The target is the iron dependent repressor from Ruminococcus.

Target sequence: MLTEPQKKYLITIYLLGQNGERVRTTDIADYLHVAKASAVKMCKKLIAEELIIKEPYRQITLTQKGVSEANGLFTPCVIIQEHLVSKIGLTAEKAGEISMLIASCADEETVEQIVSYALSQK

Starting antibody Fv, numbered sequentially along each chain: VH: QVQLVQSGAEVKKPGASVKVSCKASGYTFTDSHIHWVRQAPGQGLEWMGKIYADLGSTKYAPRLQDRVTMTRDTSTSTVYMELSSLRSEDTAVYYCARALWTGDHTIDVWGQGTTVTVSS VL: DVVMTQSPLSLPVTLGQPASISCKSSQSLQGRRGDVSLNWFQQRPGQSPRRLIYKGSNRDSGVPDRFSGSGSGTDFTLKISRVEAEDVGVYYCMQDFYDPKTFGQGTRLEIK

All structures and binding outcomes here are computed predictions, not measurements.

## Round 1

Light-chain Lys101 in CDR-L3 forms a salt bridge with target Glu50, near target Lys65. What verdict would you give Lys101His?

Result: Unfavourable; predicted binding goes down, and the pose is uncertain. Histidine, shorter and mostly neutral, probably cannot sustain the bridge.

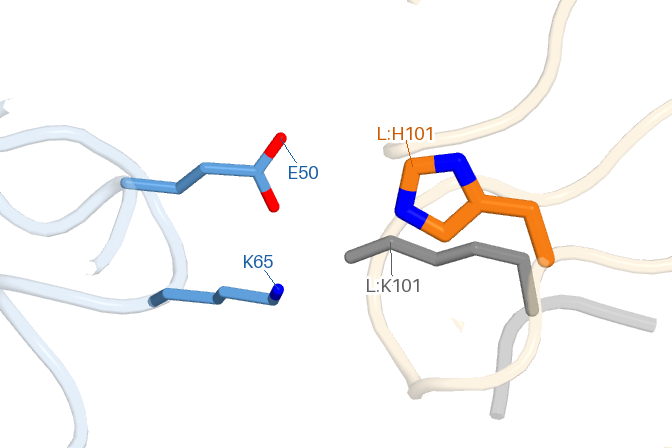
Light-chain Lys101His, with the old side chain gray, the new one orange, and target Glu50 and Lys65 blue. Here and below, any dashes link polar atoms that lie close in one sampled model; the description keeps to bonds found in a majority of the models.

## Round 2

In CDR-H2, heavy-chain Tyr52 rests against target Ile47 and Ala48, while heavy-chain Asp54 pairs with target Lys44. Would you expect Tyr52Glu/Asp54Trp to loosen the hold?

Result: Yes, the modelled hold loosens greatly, with no reliable pose. Lost aromatic packing, a lost salt bridge or both could be responsible.

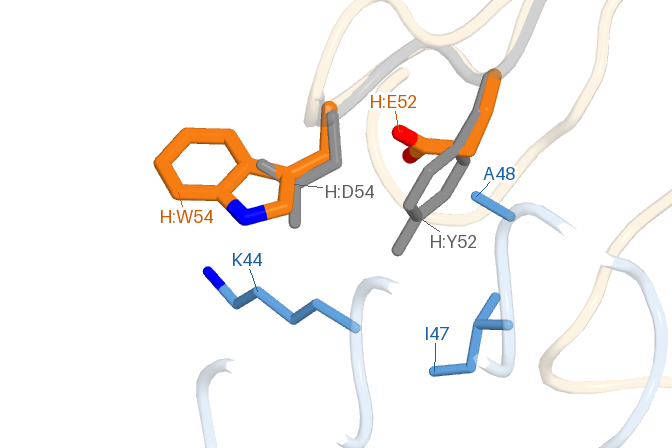
Heavy-chain Tyr52Glu/Asp54Trp overlaid on the earlier pose, with target Lys44, Ile47 and Ala48.

## Round 3

Heavy-chain His105 in CDR-H3 touches target Ile53 and Thr63. What outcome would you anticipate from His105Leu?

Result: A predicted improvement, making this the template, the best design so far. Leucine contacts target Glu50 and Ile53, and the hydrogen bond to target Ala48's backbone passes from heavy-chain His33 to heavy-chain Lys50. The gain may reflect this resettling as much as leucine itself.

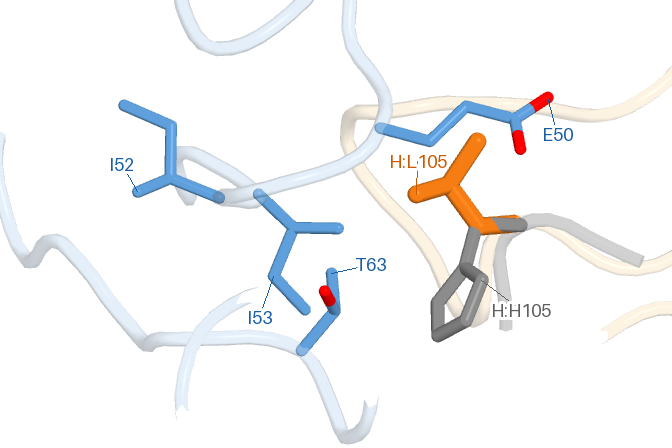
Heavy-chain His105Leu with target Glu50, Ile52, Ile53 and Thr63.

## Round 4

Heavy-chain Gly103 in CDR-H3 grazes target Ile53. Can the Gly103Glu variant out-bind the template?

Result: No, it is predicted to fall far short, and its placement is unclear. The loop, in this sequence context, may struggle to accommodate a larger, charged residue.

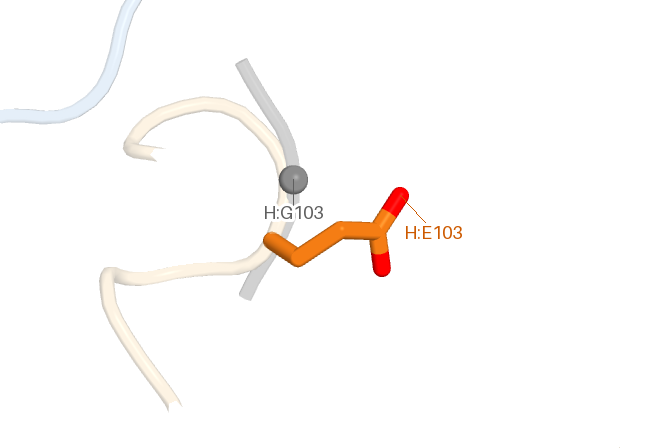
Heavy-chain Gly103Glu overlaid on the template's pose.

## Round 5

Heavy-chain Tyr52 now lies against target Lys44, Ile47 and Ala48. Does Tyr52Trp weaken or strengthen the grip?

Result: It sharply weakens the predicted grip, leaving no dependable pose. The double ring may be too bulky against this target helix.

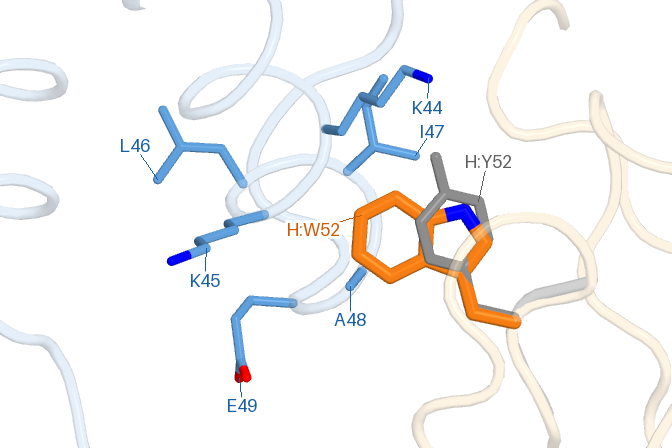
Heavy-chain Tyr52Trp overlaid on the template's pose, with target Lys44 through Glu49.

## Round 6

Heavy-chain His33 in CDR-H1 touches target Ile47 and Ala48, hydrogen-bonding to the former's backbone. Light-chain Asp35 in CDR-L1 brushes target Gln64. How would you judge His33Tyr/Asp35Asn?

Result: Very unfavourable; computed binding drops steeply, and the pose is unresolved. Tyrosine may disrupt the backbone bond, but neither mutation is tested alone.

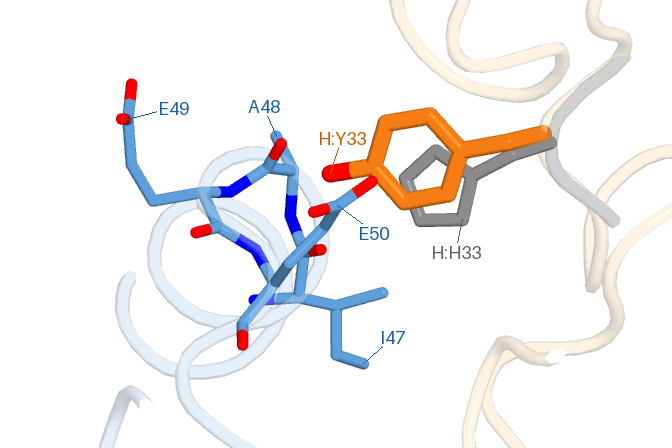
Heavy-chain His33Tyr overlaid on the template's pose, with target Ile47 through Glu50.

## Round 7

Heavy-chain Leu55 in CDR-H2 leans on target Lys44 and Lys45. Would you expect Leu55Ile to loosen the hold?

Result: No, the predicted hold is about the same, and the template stays. Isoleucine touches only target Lys44, and a backbone hydrogen bond between heavy-chain Trp101 and target Lys54 disappears. Similar nonpolar bulk apparently suffices.

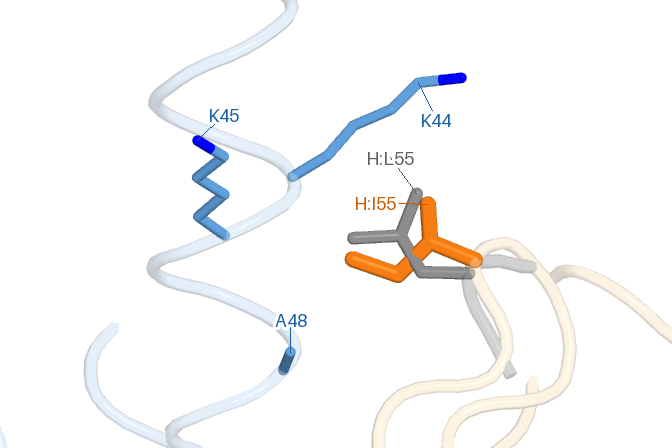
Heavy-chain Leu55Ile with target Lys44, Lys45 and Ala48.

## Round 8

Heavy-chain Lys50 in CDR-H2 forms a salt bridge with target Glu50 and hydrogen-bonds to target Ala48's backbone. Light-chain Val36 in CDR-L1 scarcely meets target Gln64. What would you anticipate from Lys50Tyr/Val36Asn?

Result: A large predicted decline, without a trustworthy pose. Removing a positive partner for target Glu50 is a plausible cause, though the light-chain mutation may contribute.

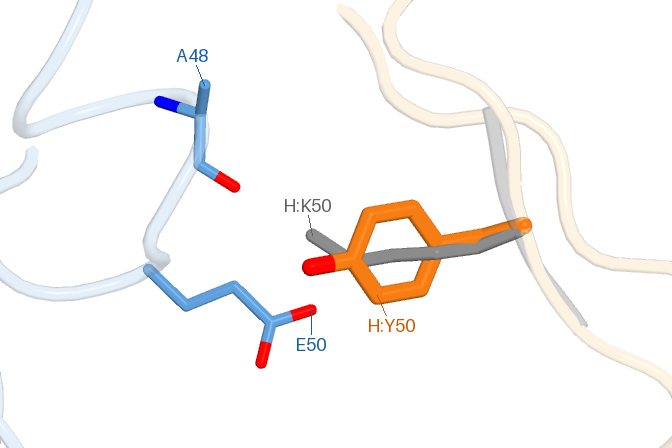
Heavy-chain Lys50Tyr overlaid on the template's pose, with target Ala48 and Glu50.

## Round 9

Light-chain Lys101 still pairs with target Glu50. Can the Lys101Gln variant out-bind the template?

Result: No, it falls far short in the prediction and cannot be placed reliably. Glutamine is polar but uncharged, so this result and the histidine one both suggest that positive charge matters here.

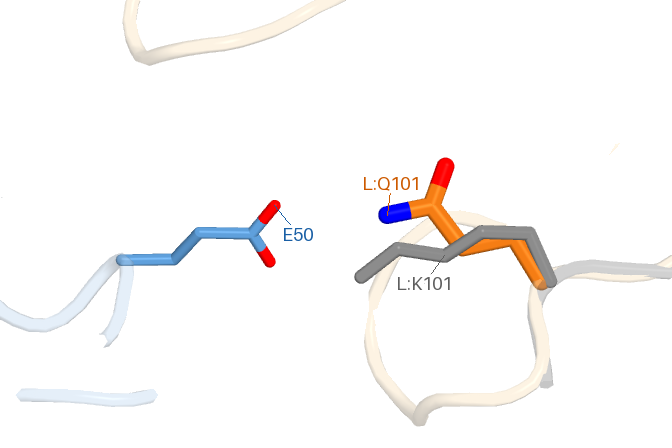
Light-chain Lys101Gln overlaid on the template's pose, with target Glu50.

## Round 10

Light-chain Arg32 in CDR-L1 touches and hydrogen-bonds to target Asn71. Does Arg32His weaken or strengthen the grip?

Result: Neither; the modelled grip is essentially unchanged, and the template keeps arginine. Histidine sits against target Val67 and Asn71, perhaps offsetting the lost hydrogen bond with packing.

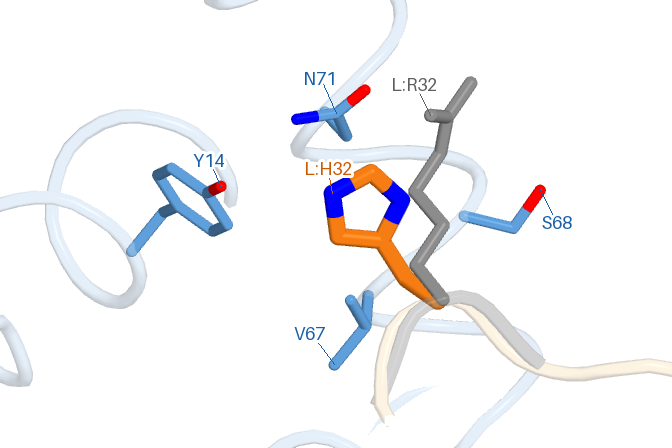
Light-chain Arg32His with target Tyr14, Val67, Ser68 and Asn71.

## Round 11

Heavy-chain Leu55 contacts target Lys44 and Lys45. What is your verdict on Leu55Ala?

Result: Strongly unfavourable; predicted binding falls a long way, with no clear pose. Unlike isoleucine, alanine is probably too short to cover the hydrocarbon stem of target Lys44.

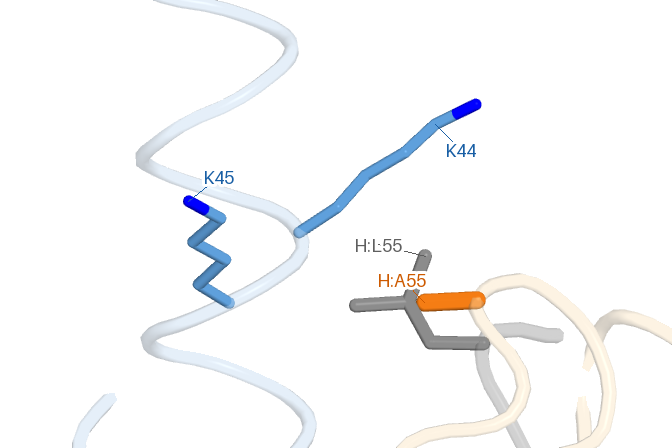
Heavy-chain Leu55Ala with target Lys44 and Lys45.

## Round 12

Heavy-chain Trp101 in CDR-H3 presses against target Ile47 and Lys54, sharing a backbone-to-backbone hydrogen bond with the latter. Would you expect Trp101Ile to loosen the hold?

Result: No, the predicted hold tightens, and this becomes the template. Isoleucine keeps those contacts, while heavy-chain Asp31 gains a salt bridge with target Lys54. The smaller side chain may make room for that pairing.

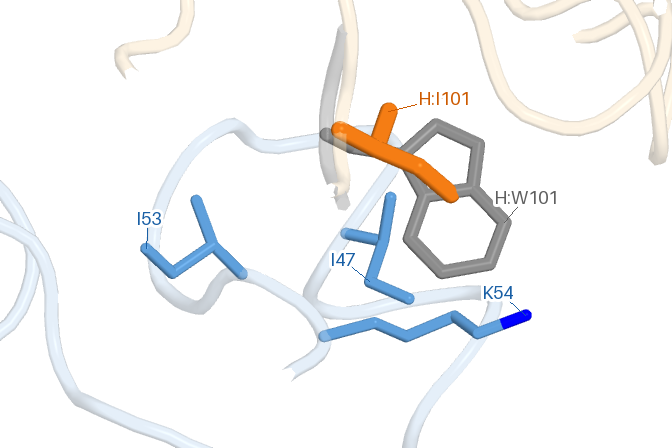
Heavy-chain Trp101Ile with target Ile47, Ile53 and Lys54.

## Round 13

Heavy-chain Ser57 in CDR-H2 only skims target Ala48. If you tried Ser57Trp, what would you anticipate?

Result: A steep decline in computed binding. Tryptophan does reach target Lys45 and Ala48, so the contacts alone do not explain the loss.

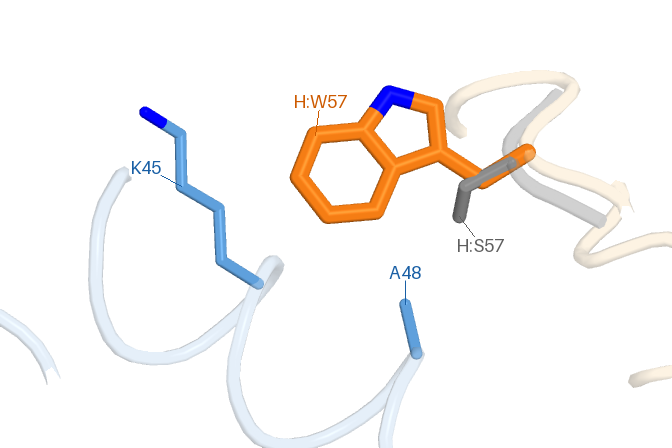
Heavy-chain Ser57Trp with target Lys45 and Ala48.

## Round 14

Heavy-chain Gly103 lightly touches target Ile53, while heavy-chain Leu105 meets target Glu50, Ile53 and Thr63. Can Gly103Glu/Leu105His out-bind the template?

Result: Yes, it is predicted to, and both mutations are kept. Glutamate hardly contacts target Ile53, but the restored histidine now lies against target Ile47 and Glu50 and hydrogen-bonds to target Ile52's backbone. The backbone of light-chain Val36 gains a hydrogen bond to target Gln64.

Glutamate fares badly alongside leucine in round 4, and histidine trails leucine alongside glycine in round 3. The two positions therefore appear coupled, perhaps through the loop's shape.

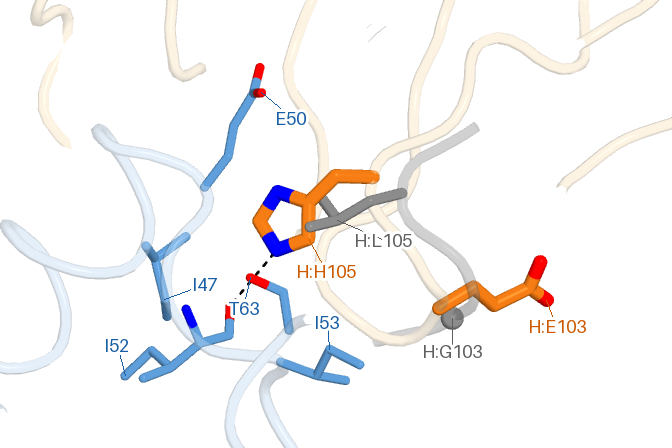
Heavy-chain Gly103Glu/Leu105His with target Ile47, Glu50, Ile52, Ile53 and Thr63.

## Round 15

Heavy-chain Ile101 touches target Ile47 and Lys54, keeping the backbone bond to the latter. Does Ile101Lys weaken or strengthen the grip?

Result: It greatly weakens the predicted grip, leaving the pose in doubt. A positive charge probably sits poorly beside the target's nonpolar Ile47 and positive Lys54.

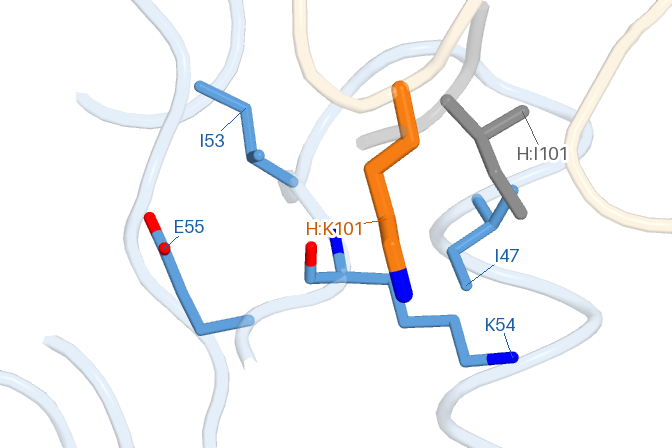
Heavy-chain Ile101Lys overlaid on the template's pose, with target Ile47, Ile53, Lys54 and Glu55.

## What the predictions favour

The best design comes from round 14 and is predicted to bind far better than the start. It carries heavy-chain Trp101Ile/Gly103Glu, with heavy-chain position 105 back at its original histidine.

Final sequence: VH: QVQLVQSGAEVKKPGASVKVSCKASGYTFTDSHIHWVRQAPGQGLEWMGKIYADLGSTKYAPRLQDRVTMTRDTSTSTVYMELSSLRSEDTAVYYCARALITEDHTIDVWGQGTTVTVSS VL: DVVMTQSPLSLPVTLGQPASISCKSSQSLQGRRGDVSLNWFQQRPGQSPRRLIYKGSNRDSGVPDRFSGSGSGTDFTLKISRVEAEDVGVYYCMQDFYDPKTFGQGTRLEIK

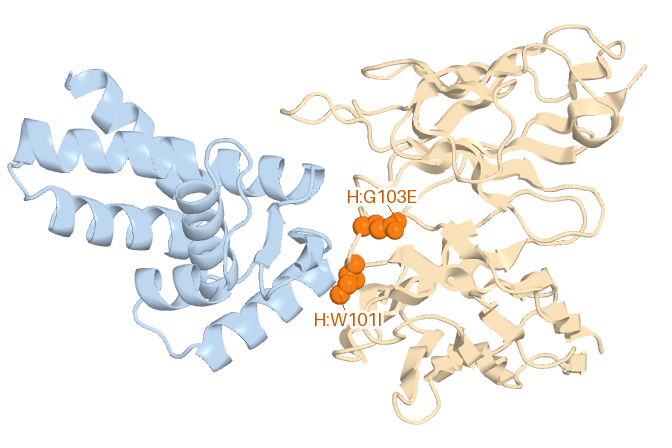
The final complex, with the target pale blue, the binder pale orange and side chains that differ from the start as orange spheres.

The predictions favour complementary charges. Heavy-chain Lys50 and light-chain Lys101 meet target Glu50, while heavy-chain Asp31, heavy-chain Asp54 and light-chain Asp99 pair with target Lys54, Lys44 and Lys65, respectively. Of these binder residues, only light-chain Lys101 is tested alone.

Around target Lys44 to Ala48, well-sized packing is preferred: on the heavy chain, tyrosine at 52, leucine or isoleucine at 55, and isoleucine at 101. Heavy-chain His33 and His105 hydrogen-bond to the target's backbone, with His105 favoured together with heavy-chain Glu103. CDR-L1 supplies hydrogen bonds to target Gln64, and light-chain position 32 accepts arginine or histidine.

The predictions argue against tryptophan at heavy-chain 52 or 57, alanine at heavy-chain 55, lysine at heavy-chain 101, heavy-chain Glu103 combined with Leu105, and removing the charge at light-chain 101.